Biochemist: The target is FAD assembly factor SdhE from a Rhodobiaceae bacterium.

Target sequence: MNKILIRKLIYRSWHRGTKELDMILGNFAESNLHNLNETELNEYLVILDEEDPDLYQWLVNNQNPNKNIDMNIINKIRNFINDNKISYD

Starting nanobody, numbered sequentially: QVQLVESGGGLVQPGGSLRLSCAASGSGLLLLGIGWYRQAPGEQRESVASMRASGRIEYADSVKGRFTISRDNAKNTVALQMNSLKPEDTAVYYCHAVFLEGLSLADYWGQGTQVTVSS

Modelled complex:
Amino acid sequence: MNKILIRKLIYRSWHRGTKELDMILGNFAESNLHNLNETELNEYLVILDEEDPDLYQWLVNNQNPNKNIDMNIINKIRNFINDNKISYD
Amino acid sequence: QVQLVESGGGLVQPGGSLRLSCAASGSGLLLLGIGWYRQAPGEQRESVASMRASGRIEYADSVKGRFTISRDNAKNTVALQMNSLKPEDTAVYYCHAVFLEGLSLADYWGQGTQVTVSS
């Protein structure tokens, strides 16, 4: 696995320019990219090239992409978001 | 909606230990980061220890090796174990958390707990 690519992708995830997405994607990347295979890393790279408004709708508001996007990566990010919500007892 | 409640502060002799706790409660908001800040009289508030949603932990240089932040996965609680305390550690310690609330980041602060290190 290319550790240099993973480090660069983590950096890009933190530095998109929208504070909210930086926090979501940066945290996801730090905890998850090391577990992705090469195909999934390339799909993540494609996700990082998408526009912030689209990503927000897909990841936070659970809207389905209107283009050919790999839902495997989208679902992994959605699961990370759900796993980090406060438990309500 | 979100509440942060600190506990565990007090008076301790130099070289002693204290364990601070912060319990987070509220709706099912995405927690992006949680940690501890401190403020001594006449000083600016400074970050002491933090934990991101990713699990990454950061410490201020002045506390590395003496303080340990931890999180109870079964409870929405973060703790700060403070060992080898020095008079310079005297401050009000605040729990701080960052959530995604709607479309924006929201910062929440506890009311603070006093830590005093003195003979």

Structural biologist: All structures and binding effects here are computed, not measured, and may be mistaken.

Biochemist: What comes of isoleucine in place of the binder's Gly102 in CDR3, whose backbone hydrogen-bonds to target Tyr56?

Structural biologist: The variant ranks lower than the starting design, which remains the incumbent. The model cannot place it reliably. A branched side chain may hinder the loop shape that makes this bond.

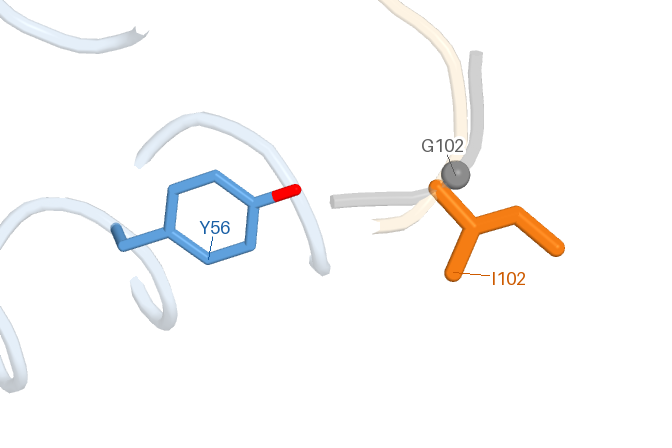
Isoleucine in place of Gly102 near target Tyr56, with the old side chain gray, the new orange and target residues blue. Each close-up shows one of several predicted models, with close polar atoms joined by dashes; only those that persist from model to model count as bonds in the text.

Biochemist: What about threonine in place of Leu30 in CDR1 and asparagine in place of Arg52 in CDR2? The leucine rests against target Ile81 and Asn84; the arginine lies against target Trp14 and salt-bridges target Glu30.

Structural biologist: That is predicted to bind more weakly. Thr30 keeps both neighbours and hydrogen-bonds to Ile81's backbone. Asn52 hydrogen-bonds to target Asn27 and Glu30, while binder Arg56 takes over the salt bridge. These gains may not repay the lost Trp14 contact and leucine bulk.

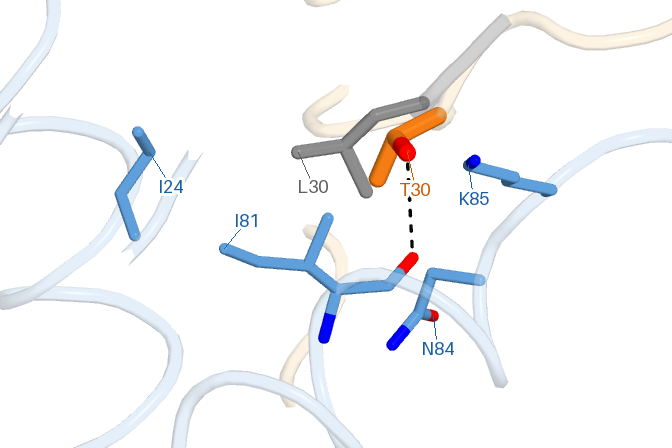
Threonine in place of Leu30, with target Ile81 and Asn84.

Biochemist: Suppose tryptophan goes in place of Gly26, which grazes target Ile86 and Tyr88, and phenylalanine in place of Arg52, the partner of target Trp14 and Glu30.

Structural biologist: The variant is far less likely to bind, by the model, and its placement is uncertain. Phenylalanine cannot form a salt bridge, and tryptophan may crowd CDR1; either could be responsible.

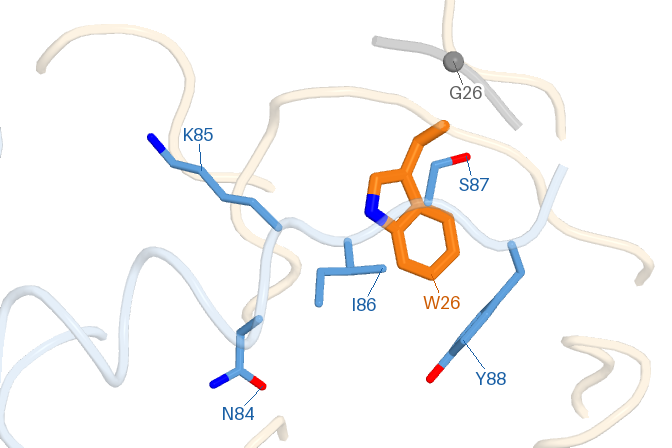
Tryptophan in place of Gly26, with target Ile86 and Tyr88.

Biochemist: And proline in place of that same Gly26, with isoleucine in place of Leu32, which lies against target Met23?

Structural biologist: The pair is predicted to be highly damaging, and no dependable complex emerges. Both restrict the backbone more than the residues they replace, which might distort CDR1.

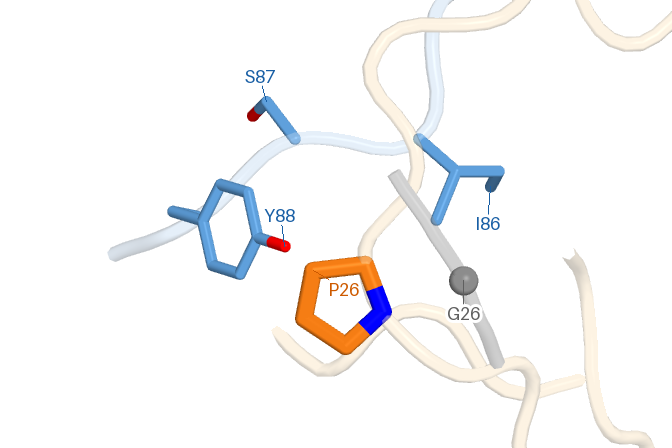
Proline in place of Gly26, with target Ile86, Ser87 and Tyr88.

Biochemist: In CDR3, Leu100 contacts target Glu20 and Val60, and Ser104 skims Glu20. How about serine in place of Leu100 and threonine in place of Ser104?

Structural biologist: This variant is inferior by the score, with no trustworthy arrangement on the target. I suspect the loss of leucine's nonpolar cover over Val60, though the changes are not separated.

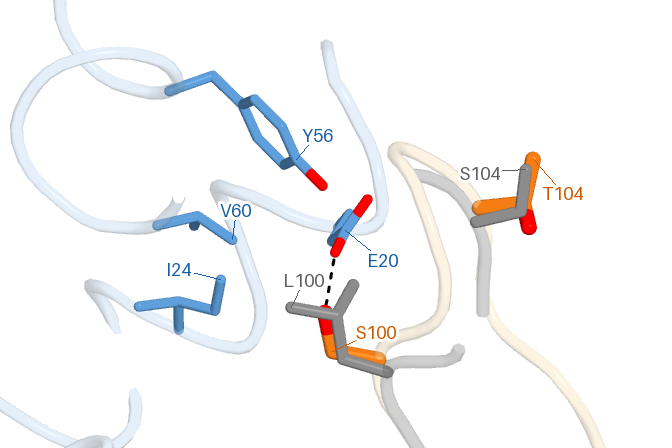
Serine in place of Leu100 and threonine in place of Ser104, with target Glu20 and Val60.

Biochemist: What does aspartate do in place of Ser27, which brushes target Ile86 and Tyr88?

Structural biologist: It is predicted to be advantageous, and the variant becomes the incumbent. Asp27 lightly touches the same residues, plus target Ser87. Such faint contacts do not explain the gain.

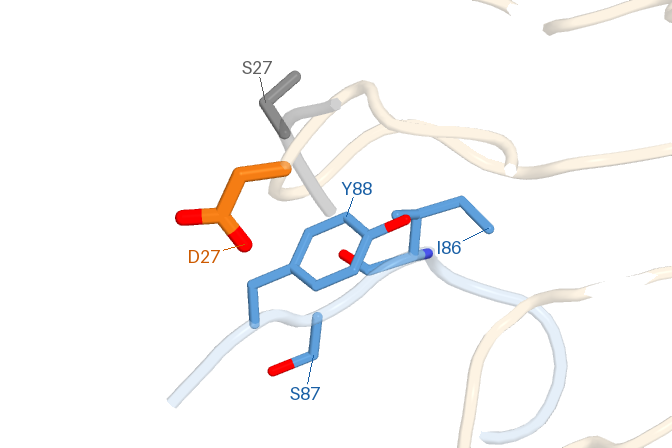
Aspartate in place of Ser27, with target Ile86, Ser87 and Tyr88.

Biochemist: Take asparagine in place of both Leu30 and Leu31, lysine in place of Ser54 and proline in place of Phe99. On the target, Leu30 contacts Ile24, Ile81 and Asn84. Leu31 bonds to Asn84's backbone and, like Phe99, leans on Ile86. Ser54 hydrogen-bonds to Asn27 and Glu30.

Structural biologist: It ranks far lower than the incumbent, and the model finds no convincing fit. Stripping large nonpolar side chains from the target's isoleucines plausibly hurts, as could losing serine's compact hydroxyl.

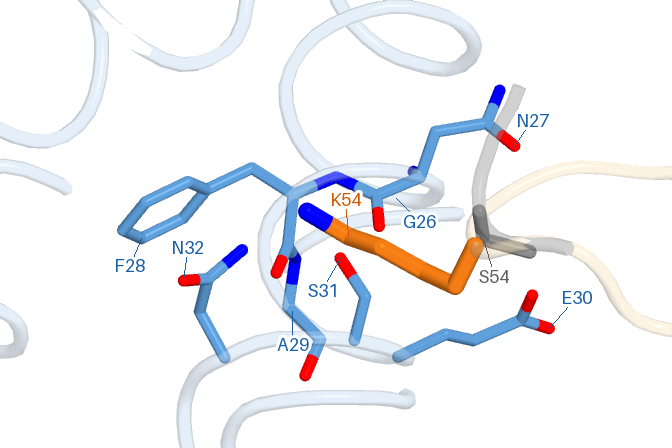
Lysine in place of Ser54, overlaid on the earlier design's pose, with target Asn27 and Glu30.

Biochemist: Gly28 forms a backbone-to-backbone hydrogen bond with target Ile86. What happens with tryptophan in place of Gly28?

Structural biologist: Predicted binding is much weaker, and the position on the target is unresolved. This change stands alone, so the close backbone approach probably leaves little room for a bulky ring, or needs glycine's flexibility.

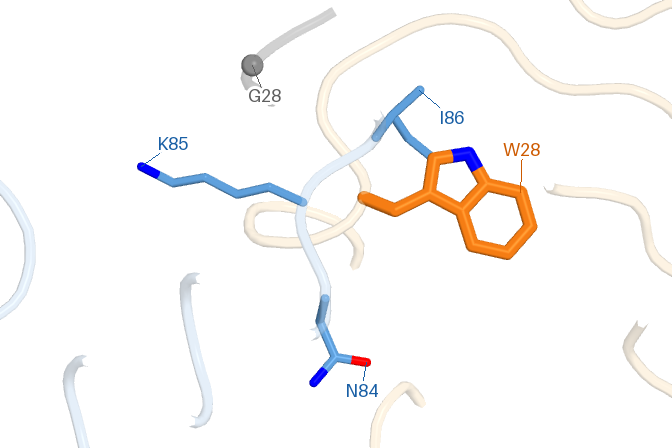
Tryptophan in place of Gly28, overlaid on the earlier design's pose, with target Asn84, Lys85 and Ile86.

Biochemist: How about isoleucine in place of Val98, which has no consistent target contact, and threonine in place of Ser104, at the fringe of target Glu20?

Structural biologist: The variant is superior by the score, so both changes carry forward. Ile98 reaches target Met23, Thr104 still only skims Glu20, and binder Gly102 loses its bond to target Tyr56. Extra nonpolar contact with methionine is a plausible reason, though not an isolated one.

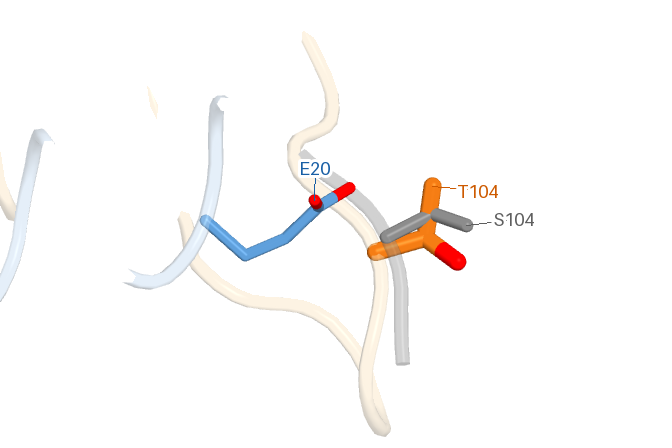
Threonine in place of Ser104, with target Glu20.

Biochemist: Now consider methionine in place of Leu30, against target Ile81 and Asn84, and isoleucine in place of Leu32, against target Met23.

Structural biologist: By the model, this is far less likely to bind. Both keep their partners, and Met30 adds target Phe80. Binder Leu100 gains target Ile24, while binder Leu105 loses its backbone bond to target Glu20. These contacts hardly explain so large a drop; leucine's shape may matter.

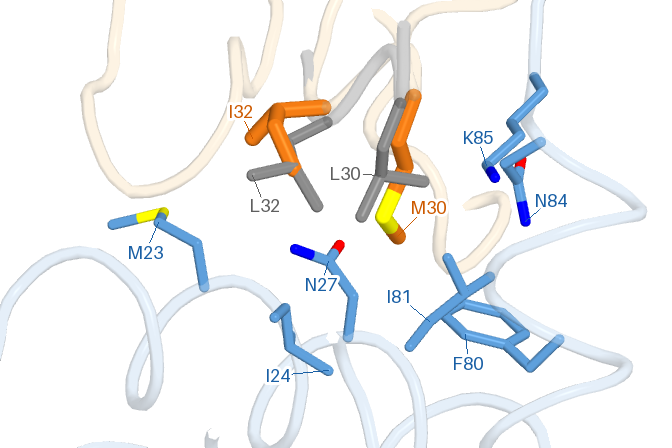
Methionine in place of Leu30 and isoleucine in place of Leu32, with target Met23, Phe80, Ile81 and Asn84.

Biochemist: And glycine in place of Thr104, which has only a glancing contact with target Glu20?

Structural biologist: It is predicted to be tolerated, ranking about level, and the incumbent stays. The light contact persists, and binder Gly102 regains its bond to target Tyr56. The side chain at 104 apparently contributes little.

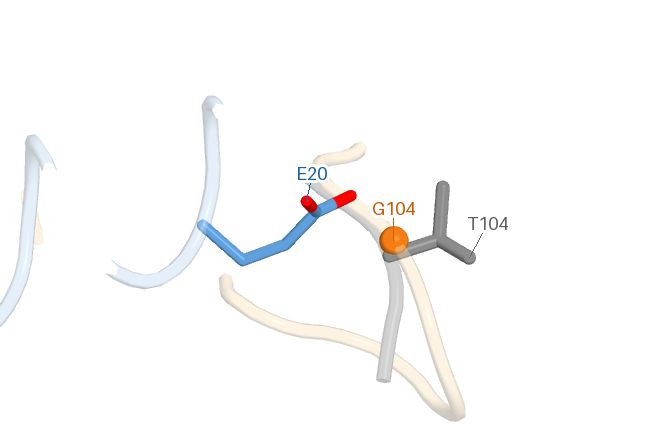
Glycine in place of Thr104, with target Glu20.

Biochemist: What of tryptophan in place of both Gly26 and Leu103, threonine in place of Leu29 and lysine in place of Leu32? Gly26 grazes target Ile86, and Leu29 pairs backbones with it. Leu32 meets target Met23, and Leu103 target Tyr56 and Val60.

Structural biologist: The combination ranks far lower and cannot be positioned with confidence. Burying lysine's charge against methionine could be costly, but the other changes may share the blame.

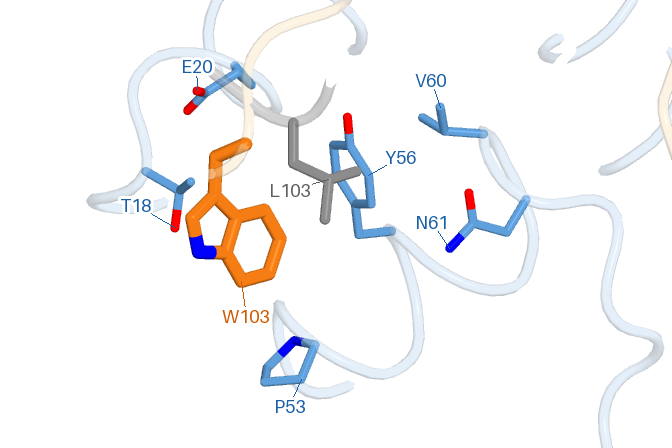
Tryptophan in place of Leu103, with target Tyr56 and Val60.

Biochemist: Consider glutamate in place of Leu30, threonine in place of Ala53, arginine in place of Leu100 and serine in place of Thr104. On the target, Leu30 contacts Ile81 and Asn84, Ala53 nestles against Asn27 with a backbone hydrogen bond, Leu100 meets Glu20 and Val60, and Thr104 skims Glu20.

Structural biologist: That is predicted to bind much more weakly, and the nanobody sits differently. Its Glu30 and Thr53 make no lasting contact. Arg100 hydrogen-bonds to target Thr18 and salt-bridges target Asp52, while Ser104 hydrogen-bonds to Glu20. Charges replacing the leucines probably disfavor the original site.

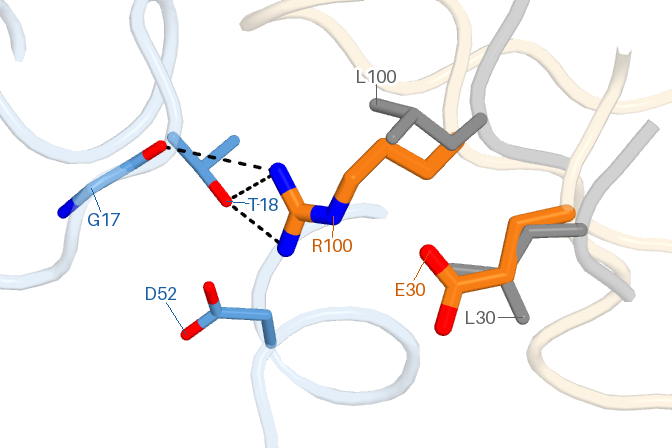
Arginine in place of Leu100 and glutamate in place of Leu30, with the old binder overlaid on the new pose near target Thr18 and Asp52.

Biochemist: How about isoleucine in place of both Leu30 and Leu103, aspartate in place of Gly102 and asparagine in place of Leu105? On the target, Leu30 contacts Ile81 and Asn84, Gly102 brushes Val60, and Leu103 covers Tyr56 and Val60. Leu105 lies along Lys19, Glu20 and Met23, its backbone bonded to Glu20.

Structural biologist: The set is predicted to be damaging. Ile30 trades Asn84 for target Lys85, and binder Leu100 gains target Ile24. Asp102 and Asn105 lack stable contacts, while Ile103 shifts onto Leu105's former partners. CDR3 seems to rearrange, perhaps to fill the patch that leucine vacates.

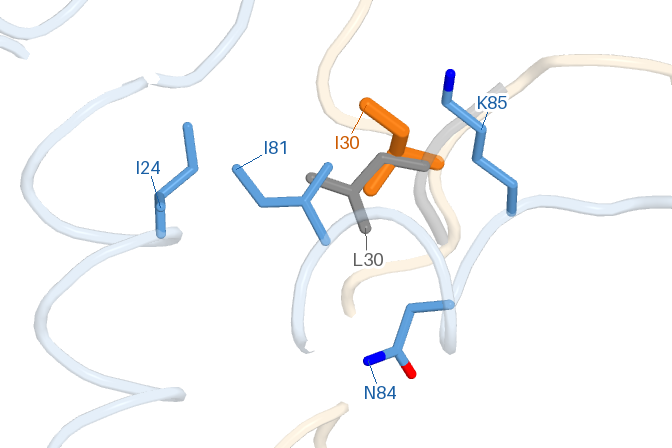
Isoleucine in place of Leu30, with target Ile81, Asn84 and Lys85.

Biochemist: What about serine in place of Asp27, methionine in place of Leu31, isoleucine in place of Gly102 and glycine in place of Thr104? Asp27 now rests on target Tyr88, and Leu31 bonds to target Asn84's backbone and contacts Ile86. Gly102 and Thr104 skim target Val60 and Glu20, respectively.

Structural biologist: This variant ranks higher and takes over as incumbent. Ser27, Met31 and Gly104 preserve their predecessors' contacts, while Ile102 has no regular partner, so the gain is unexplained. Ile102 ranks lower alone in the starting design; its effect may depend on context, or the other changes may outweigh it.

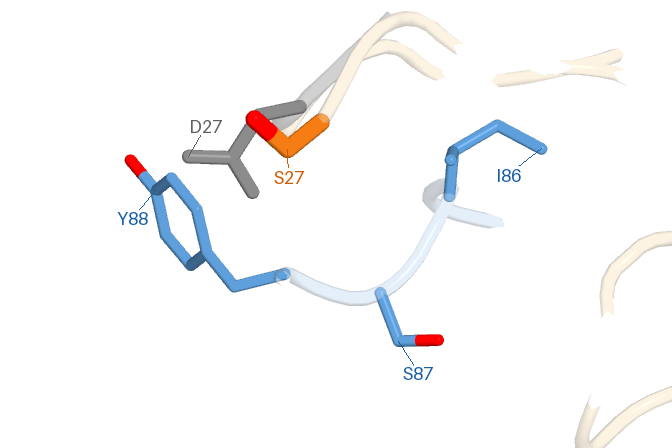
Serine in place of Asp27, with target Ile86, Ser87 and Tyr88.

Biochemist: And lysine in place of binder Arg56, which grazes target Glu30, with aspartate in place of Ile98, against target Met23?

Structural biologist: It is far inferior by the score, with no reliable binding geometry. Lysine retains the positive charge, so I suspect the carboxylate beside nonpolar Met23, though neither change is isolated.

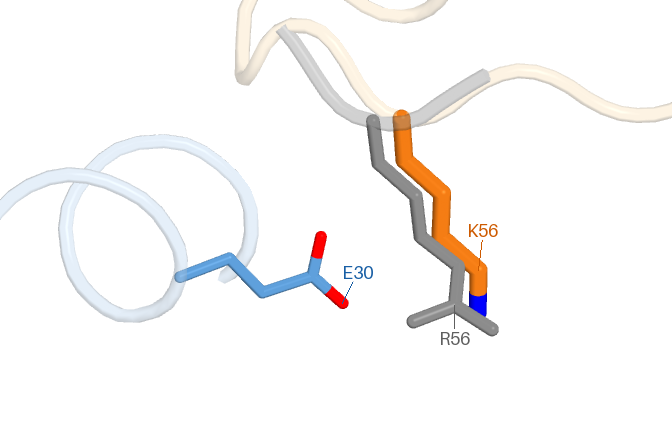
Lysine in place of Arg56, with target Glu30.

Biochemist: Which design is best overall?

Structural biologist: The incumbent, which carries Met31, Ile98, Ile102 and Gly104, with Ser27 restored. It ranks far higher than the start, and its predicted interface is confident.

Final sequence: QVQLVESGGGLVQPGGSLRLSCAASGSGLLMLGIGWYRQAPGEQRESVASMRASGRIEYADSVKGRFTISRDNAKNTVALQMNSLKPEDTAVYYCHAIFLEILGLADYWGQGTQVTVSS

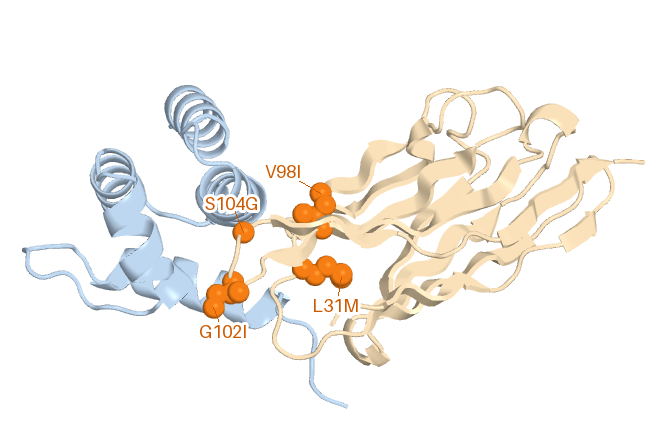
The final complex, with the target pale blue, the binder pale orange and side chains differing from the start as orange spheres.

Biochemist: What does this target want from a binder?

Structural biologist: The predictions favor nonpolar cover for its helices: binder Leu30 on target Ile81, Leu32 on Met23 and Ile24, Ile98 and Leu105 on Met23, and Leu100 on Val60. Along the target's tail, they favor backbone hydrogen bonds from binder Gly28 and Leu29 to Ile86 and from Met31 to Asn84, with Met31 and Phe99 flanking Ile86. In CDR2, they favor Arg52 against target Trp14 and Glu30, and small Ala53 and Ser54 bonding to target Asn27.

Binder positions 27 and 104 accept several small residues. The predictions argue against bulk at Gly28 and, less certainly because those changes come in groups, against replacing Gly26, Leu30, Leu32 or Arg52, or putting polar or charged side chains at the nonpolar contacts.